Mutating a nanobody against a DUF4893 protein

The target is a DUF4893 domain-containing protein from Alphaproteobacteria, possibly one domain of it. Its binding site combines helices, strands and loops, with hydrophobic side chains lying among charged ones, many of them glutamates.

Target sequence: MSALLAISLVAATAPAPSPLFAAFKAACFDLKTSDGESAFDKVAPAAKAAGWTEVAEADADPRIAGIVAKGREAMREEEPDAQVSGQVFRHSFDGRTAWLVTSRFVAKEGYWGDGCRAYDLDLPAAPPREEIDGWVGSAPTGVQASGTATKRLWEPWQKGVSLEITYVPRDHPLGTSYGIQGLVLVSQSIGGF

Starting nanobody (VHH): QVQLVESGGGLVQPGGSLRLSCAASGFNFKDYIMNWVRQPPGKGLEWVSGILGEAIFIIYADSVEGRFTIIRDNDKKMVYLQMTSLKTEDTAVYYCARENVYFTFRRLGGFNVEGQGTQVTVSS

In silico complex, binder last:
């Protein structure tokens, strides 16, 4: 019967993006314009439109405040005369608080780096890799693993923008030593060269 | 002042072994991923391996996994690359490079090479 052939021809659909990934993508996908300029000034408005609420760093989860403080310290070490900026936002998904951390440096010489990072620190288990790849809509260009921590990389995610998706289990030393645990989504762009 | 000083390179036959060293100073060493990158003749930089802490996070490029071992000593501020089963395609200048653990910026060719490197030549 033709109905059996129609059923057999239906392609499997990719899983729908997680609400966290969708909110992250809304803020963080378009870090760079088509002609190669920074679009960092668009990130905060896009984050707010996607339901992210800005908070002061002092009011963030202590793990997030620690990451931000250490990240800015490291930027100053690497680029002593750079202009360094960024914001912290929160959102709620599945009864957990998720955090968005934006960062920008502009070196004295004019080159710049933009980062957009989402953290679901208390996600209890890694999403299956097929679901992660389905959120993005393509296979990663690279995969890295250290014990039970895994990182999936898209270089590029889109022209001039990279994506990393990492899951760090609760017991992994990266969490206990650096406060980086759970699901971590990172987009990045550089320019001004 | 940041310094990364690579050493231990040399001429070796295929199947041989070498141990590279990287002495680091002038920064908060523990807060960085330390990477080995290499530049083969006439080519761009190629990532080889990375390590955070003394064993928190260890990763290798597919082309060297099982043959190379990255080692880190935080007290001495040293990173090592123990290379075995060397191949002619491992011929390159090898550099160590630091990568911020918190706000890393990754890009094609984006490793900041701050040292002179050490030459490894694998030739029969």
């Amino acid at each position: 019967m033709s109905a059996l052939l129609a059923i057999s021809l239906v392609a499997a659909t990719a899983p729908a993006p997680s609400p966290l990934f969708a909110a992250f993508k809304a803020a963080c996908f378009d870090l760079k314009t088509s002609d190669g300029e920074s679009a960092f000034d668009k990130v905060a408005p896009a984050a707010k439109a996607a339901g992210w609420t800005e908070v002061a760093e002092a009011d963030a989860d202590p793990r997030i405040a620690g990451i931000v403080a250490k990240g800015r310290e490291a930027m100053r070490e690497e680029e002593p005369d750079a202009q360094v900026s960024g914001q912290v936002f929160r959102h709620s998904f599945d009864g957990r608080t998720a955090w968005l951390v934006t960062s920008r440096f502009v070196a004295k010489e004019g080159y710049w780096g933009d980062g957009c990072r989402a953290y679901d620190l208390d996600l209890p288990a890694a999403p299956p890799r097929e679901e992660i790849d389905g959120w993005v809509g393509s296979a990663p260009t690279g995969v890295q693993a250290s014990g039970t921590a895994t990182k999936r990389l898209w270089e590029p995610w889109q022209k001039g923008v990279s994506l990393e998706i990492t899951y760090v289990p609760r017991d992994h030393p990266l969490g206990t030593s650096y406060g980086i645990q759970g699901l971590v989504l990172v987009s990045q762009s550089i320019g001004g060269f | 002042q940041v310094q990364l000083v690579e050493s231990g390179g040399g001429l070796v036959q295929p199947g041989g072994s070498l141990r590279l060293s990287c002495a680091a100073s002038g920064f908060n060493f523990k807060d960085y991923i330390m990477n080995w990158v290499r530049q083969p003749p006439g080519k761009g930089l190629e990532w080889v391996s990375g390590i955070l802490g003394e064993a928190i996070f260890i990763i290798y490029a597919d082309s060297v996994e099982g043959r190379f071992t990255i080692i880190r000593d935080n007290d001495k501020k040293m990173v090592y690359l123990q290379m075995t089963s060397l191949k002619t395609e491992d011929t390159a200048v090898y550099y160590c490079a630091r990568e911020n653990v918190y706000f890393t910026f990754r890009r094609l060719g984006g490793f900041n090479v701050e040292g002179q490197g050490t030459q490894v030549t694998v030739s029969s």

All structures and outcomes here are computed predictions, untested by experiment. Residues are numbered sequentially along each chain, without an antibody numbering scheme. Each trial mutates the baseline, meaning the best design so far, and is compared with it.

Trial 1 makes I59N/L108F, and the predicted hold on the target tightens. The binder's Asn59 rests against target Gln144 as isoleucine did, and its amide adds a hydrogen bond to the backbone of target Ala145. Binder Phe108 grazes target Gly160 and Ile190, where leucine had no steady contact. Either mutation could be responsible, and both enter the baseline.

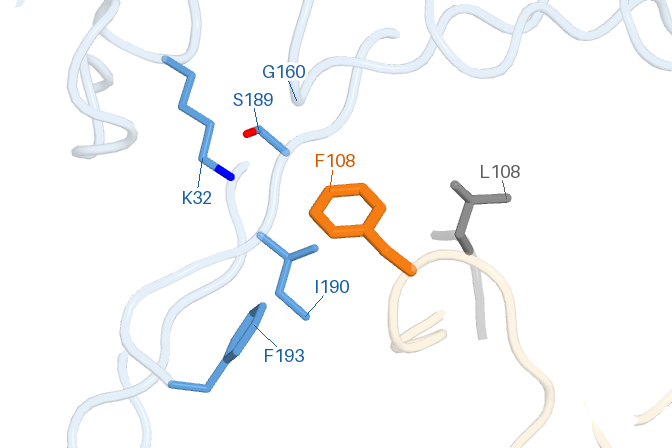
L108F near target Gly160, Ile190 and Phe193, with the old side chain gray, the new one orange and target residues blue. These views use one predicted model apiece and draw its polar contacts as dashes; the text counts only contacts that most of the models share.

Trial 2 introduces Y102S/F103V, and the outcome is a steep decline in predicted binding. In the baseline, these two rings cover target Lys70, Tyr178, Ala74, Met75 and Phe105. The smaller replacements probably cannot fill that space, and the variant has no reliable pose. The baseline stays.

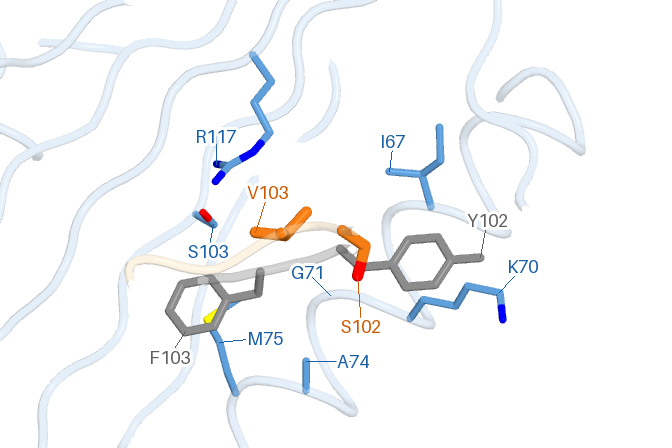
Y102S/F103V with target Lys70, Ala74 and Met75.

Trial 3 compares F57W/N59I with the baseline, and the prediction is better. Binder Trp57 keeps phenylalanine's contacts with target Ala145, Ser146, Ala149 and Leu174, reaches Thr150 and Lys151, and hydrogen-bonds to Gln144. A larger ring with an NH donor plausibly suits this partly polar surface. Binder position 59 gives up its hydrogen bond, which suggests that tryptophan drives the gain. Both mutations are kept.

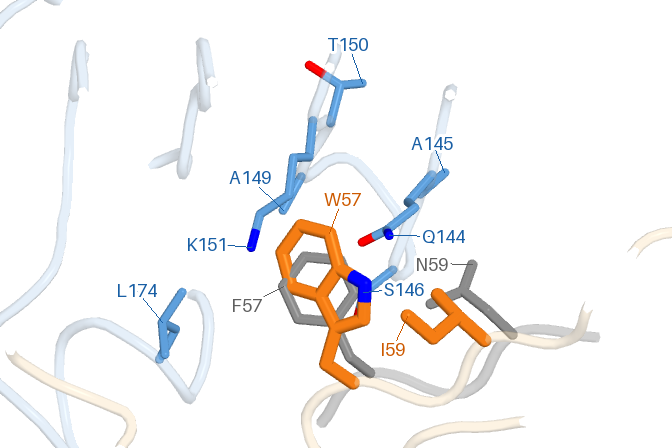
F57W/N59I with target Gln144, Ala145, Lys151 and Leu174.

Trial 4, variant L52R/G53L, shows a large loss in predicted affinity. Binder Leu52 lies against target Tyr178 in the baseline, and Gly53 just brushes it. Added charge and bulk may crowd that ring, although no dependable pose is available to confirm this. Neither mutation is kept.

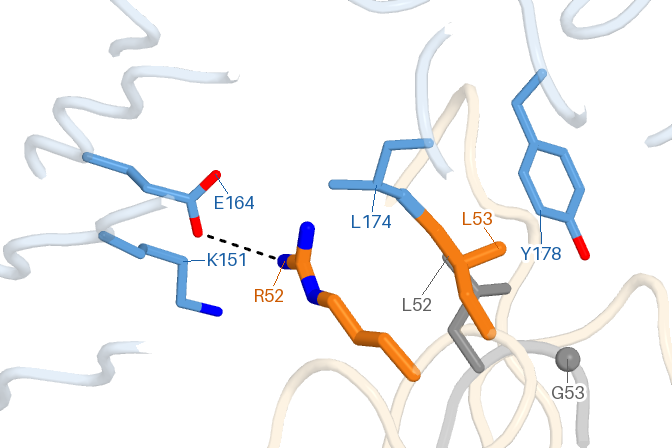
L52R/G53L with target Leu174 and Tyr178.

Trial 5 makes K30D/I33L, and the predicted hold is neither tighter nor looser. Binder Asp30 removes a positive charge near target Lys70 and preserves the backbone hydrogen bond to target Tyr178, which needs no particular side chain. Binder position 33 has no steady contact either way. The baseline stands.

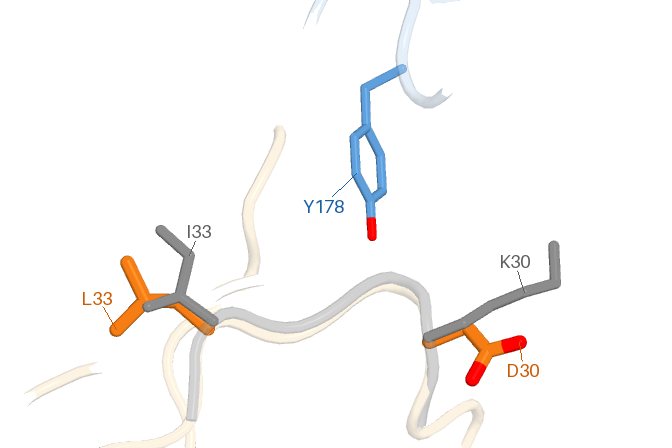
K30D/I33L with target Tyr178.

Trial 6 introduces D31P/Y32R, and predicted binding declines sharply. The baseline's Asp31 forms a salt bridge with target Lys70, and its Tyr32 hydrogen-bonds to target Glu77. Proline removes the negative charge and may distort the loop, but the variant cannot be placed with confidence. It is set aside.

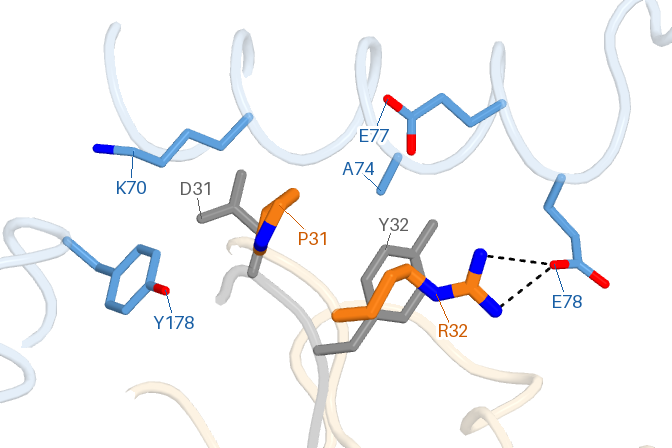
D31P/Y32R with target Lys70, Glu77 and Glu78.

Trial 7 sets W57F/I59T against the baseline, and the prediction is worse. Binder Phe57 loses the hydrogen bond to target Gln144 and the reach to Thr150 and Lys151, while binder Thr59 still touches Gln144. This again points to the value of tryptophan without isolating it. The baseline is retained.

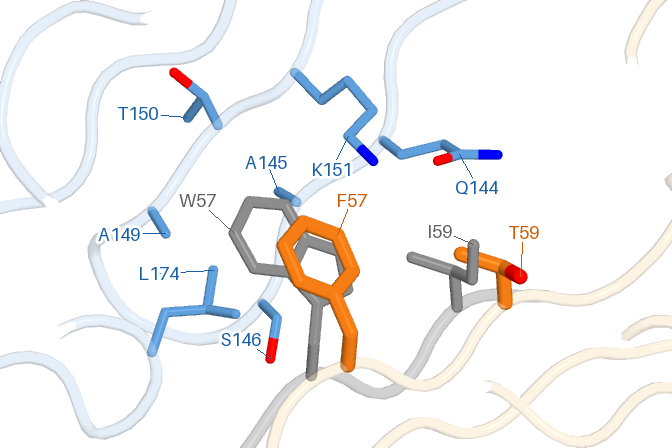
W57F/I59T with target Gln144, Thr150 and Lys151.

Trial 8, variant N100D/F105L, brings a large loss in computed affinity. The binder's Leu105 still meets Met75 and the target's own Phe105, but loses target Gly113, Asp114 and Ile190. Binder Asp100 stays on target Ala74, bringing a negative charge to a glutamate-rich helix. Lost packing and repulsion may both contribute, and the pair is dropped.

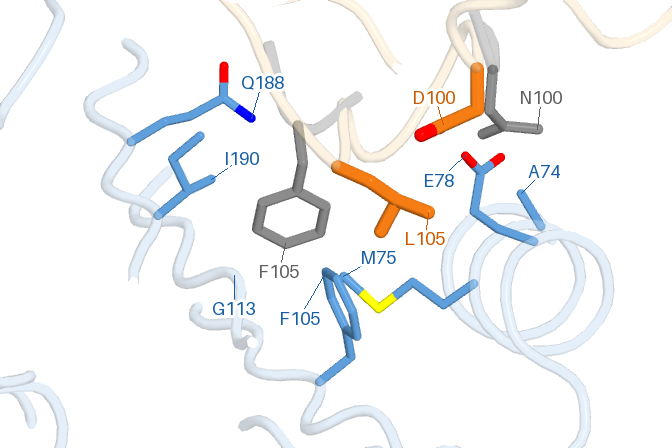
N100D/F105L with target Ala74, Glu78, Phe105 and Ile190.

Trial 9 makes W57V/Y102D, and the modelled hold is far looser. The binder loses one ring from the strands around target Gln144 and another from target Ile67, Lys70 and Tyr178. Valine and aspartate are probably too small to substitute, and no reliable pose emerges. The baseline stays.

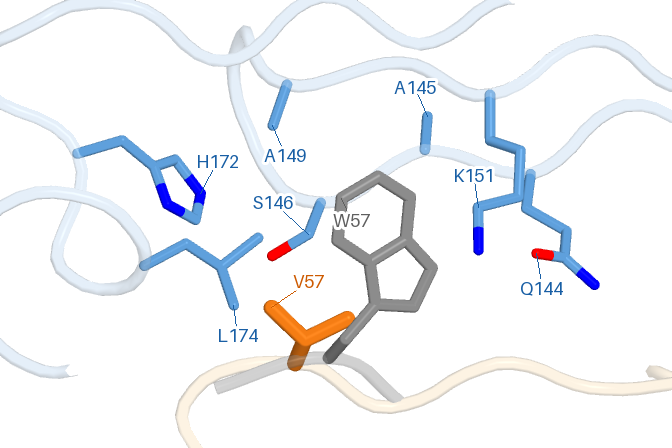
W57V with target Gln144, Ser146 and Leu174.

Trial 10 introduces Y32R/F108K, and expected binding declines. Binder Arg32 trades a hydrogen bond to target Glu77 for a salt bridge with Glu78, and binder Lys108 meets target Phe193. Elsewhere, binder Asp31 loses its salt bridge, and binder Ile56 and Phe105 lose some packing. These losses may outweigh the new contacts, and neither mutation is kept.

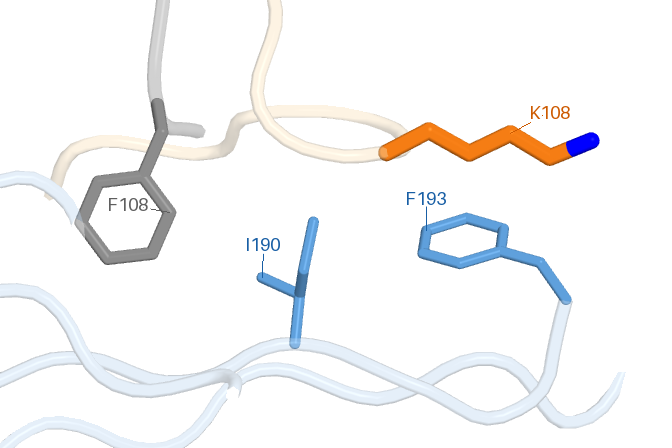
F108K with target Ile190 and Phe193, the old binder laid onto the new pose.

Trial 11 compares G53A/R107G with the baseline, and the prediction is far worse. Binder Ala53 only grazes target Tyr178, as glycine did, while binder Gly107 keeps little of arginine's contact with target Ile190. Such modest differences do not explain so large a drop, though moving glycines can alter loop shape. The baseline stands.

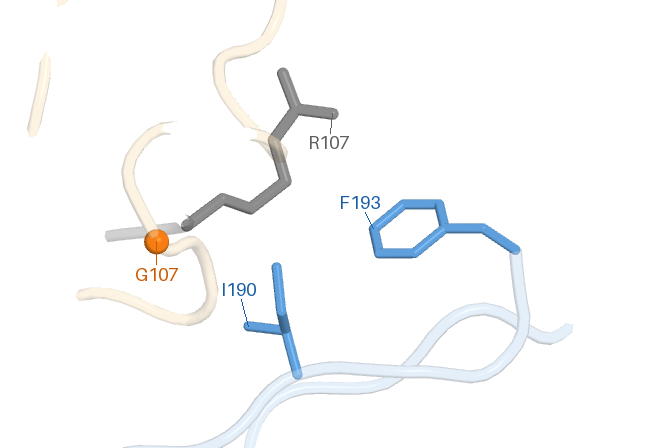
R107G with target Ile190 and Phe193.

Trial 12, variant Y32N/Y102L, shows a large loss in predicted affinity. The baseline's Tyr32 bonds to target Glu77, and its Tyr102 lies against target Ile67, Lys70 and Tyr178. Asparagine may be too short, and leucine may be a poor substitute for a flat ring, but the new pose is too uncertain to tell. The variant is dropped.

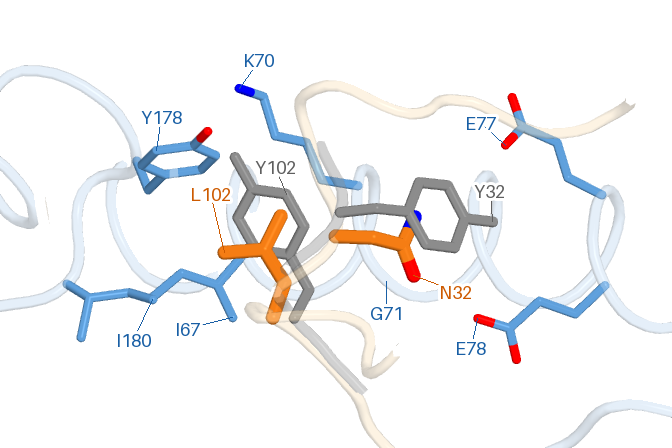
Y32N/Y102L with target Ile67, Lys70, Glu77 and Tyr178.

Trial 13 makes Y102H/F105Q, and the predicted hold is much looser. Binder His102 keeps target Lys70 and Tyr178 but loses Ile67. Binder Gln105 loses target Met75, Asp114 and Ile190. Both replacements are more polar and probably cover these largely hydrophobic partners poorly. The baseline is unchanged.

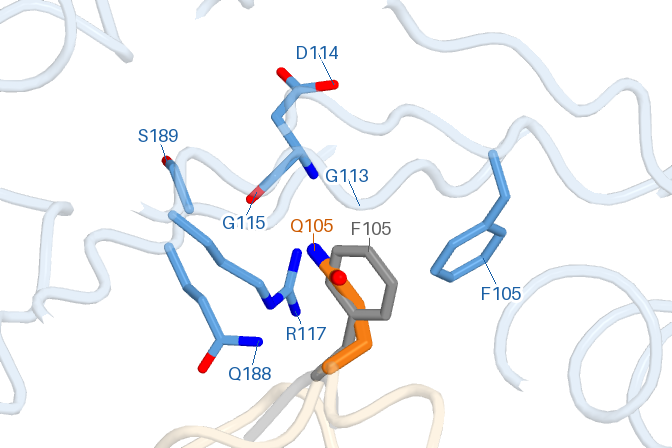
F105Q with target Phe105, Gly113 and Asp114.

Trial 14 introduces I56L/R106N, and computed binding falls steeply. Binder Leu56 retains the backbone hydrogen bond to target Ser146, but its differently branched side chain misses target Leu174. Neutral Asn106 on the binder cannot replace arginine's salt bridge with target Glu155. Either loss could matter, and both mutations are discarded.

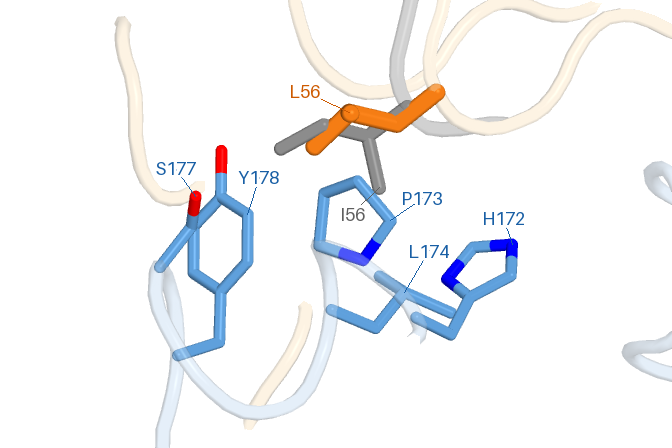
I56L with target Pro173, Leu174 and Tyr178.

Trial 15 sets T104Y/F108P against the baseline, and the prediction is better. Binder Thr104 made backbone hydrogen bonds to target Arg117 and Gln188, whereas the longer Tyr104 bonds to target Glu164. Binder Pro108 settles against target Ile190 and Phe193, where phenylalanine had no steady contact, and may also stiffen the loop. Their contributions cannot be separated, and both join the baseline.

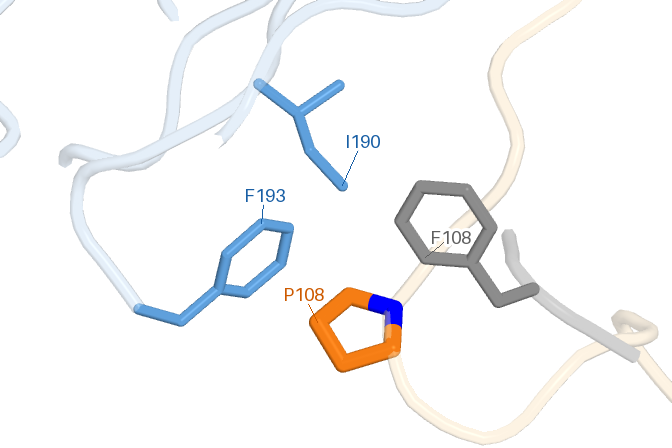
F108P with target Ile190 and Phe193, the old binder laid onto the new pose.

Trial 16, variant Y32F/Y102W, gives a gain in predicted affinity. Binder Phe32 exchanges hydrogen bonds to target Glu77 and Glu78 for packing against them and Ala74. Binder Trp102 keeps tyrosine's partners and adds target Gly71, Ile180 and a backbone hydrogen bond to Arg117. The binder's Arg98 and Asn100 also gain bonds to the target helix backbone, suggesting a closer fit. Both mutations are carried forward.

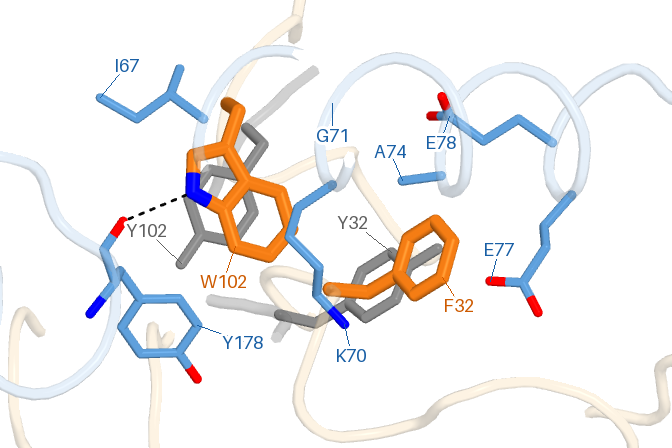
Y32F/Y102W with target Gly71, Ala74, Glu77, Glu78 and Tyr178.

Trial 17 makes D31L/W102Y, and the modelled hold is about the same. Binder Leu31 replaces the salt bridge to target Lys70 with packing against Lys70, Glu73 and Ala74. Binder Tyr102 makes the same contacts as tryptophan, so either ring appears to serve in this setting. The baseline stays.

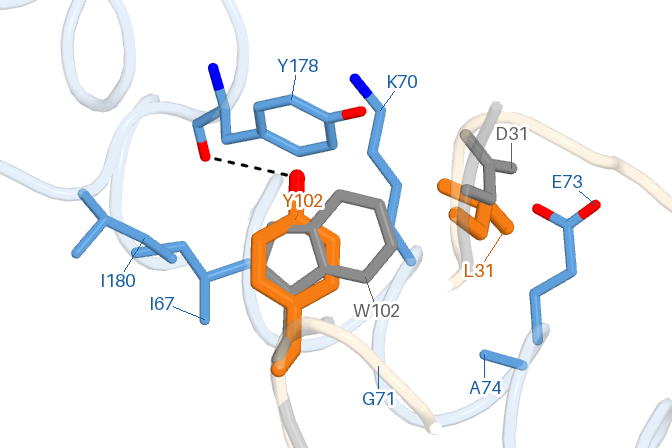
D31L/W102Y with target Lys70, Glu73, Tyr178 and Ile180.

Trial 18 introduces I59L/N100E, and predicted binding declines sharply. Binder Leu59 still touches target Gln144. Binder Glu100 stays on target Ala74 but loses asparagine's hydrogen bonds to Gly71 and Glu78, and binder Tyr104 parts from target Glu164. As in trial 8, an acid beside the acidic helix is a plausible cause. Neither mutation is kept.

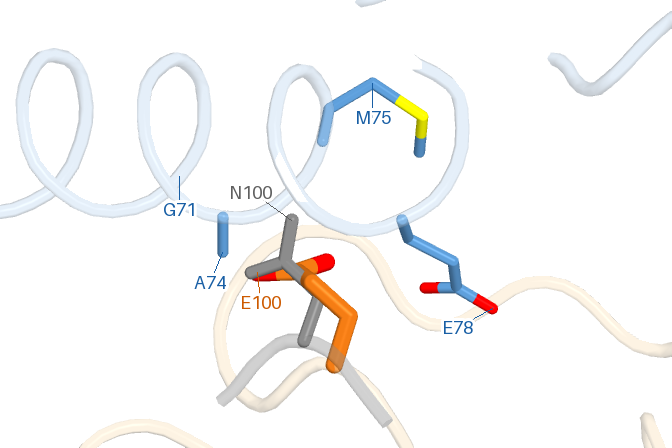
N100E with target Gly71, Ala74 and Glu78.

The best design overall comes from trial 16. It differs from the start by Y32F/F57W/Y102W/T104Y/L108P and is predicted to bind far better.

Final sequence: QVQLVESGGGLVQPGGSLRLSCAASGFNFKDFIMNWVRQPPGKGLEWVSGILGEAIWIIYADSVEGRFTIIRDNDKKMVYLQMTSLKTEDTAVYYCARENVWFYFRRPGGFNVEGQGTQVTVSS

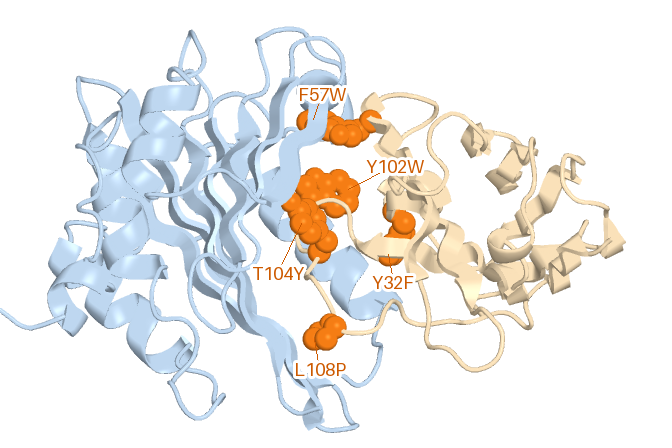
The final complex, with the target pale blue, the binder pale orange and side chains that differ from the start as orange spheres.

Because mutations come in pairs, preferences at single positions are inferences. The predictions favor an aromatic core on the binder: tryptophan or tyrosine at 102 against target Ile67, Lys70 and Tyr178, phenylalanine at 103 against target Met75, and phenylalanine at 105 against target Phe105. A second patch favors binder Trp57 across the strands from target Gln144 to Lys151, supported by binder Leu52 and Ile56 on target Leu174 and Tyr178.

Around these, the favored binder has Phe32 and a neutral, hydrogen-bonding Asn100 on the acidic helix, Tyr104 reaching target Glu164, Arg106 and Arg107 pairing with target Glu155 and Glu79, and Pro108 against target Ile190 and Phe193. Binder positions 30, 31 and 33 appear to tolerate some change. The predictions argue against shrinking the core rings, placing an acid at 100, adding bulk at 52 and 53, putting proline at 31, or removing either arginine at 106 and 107.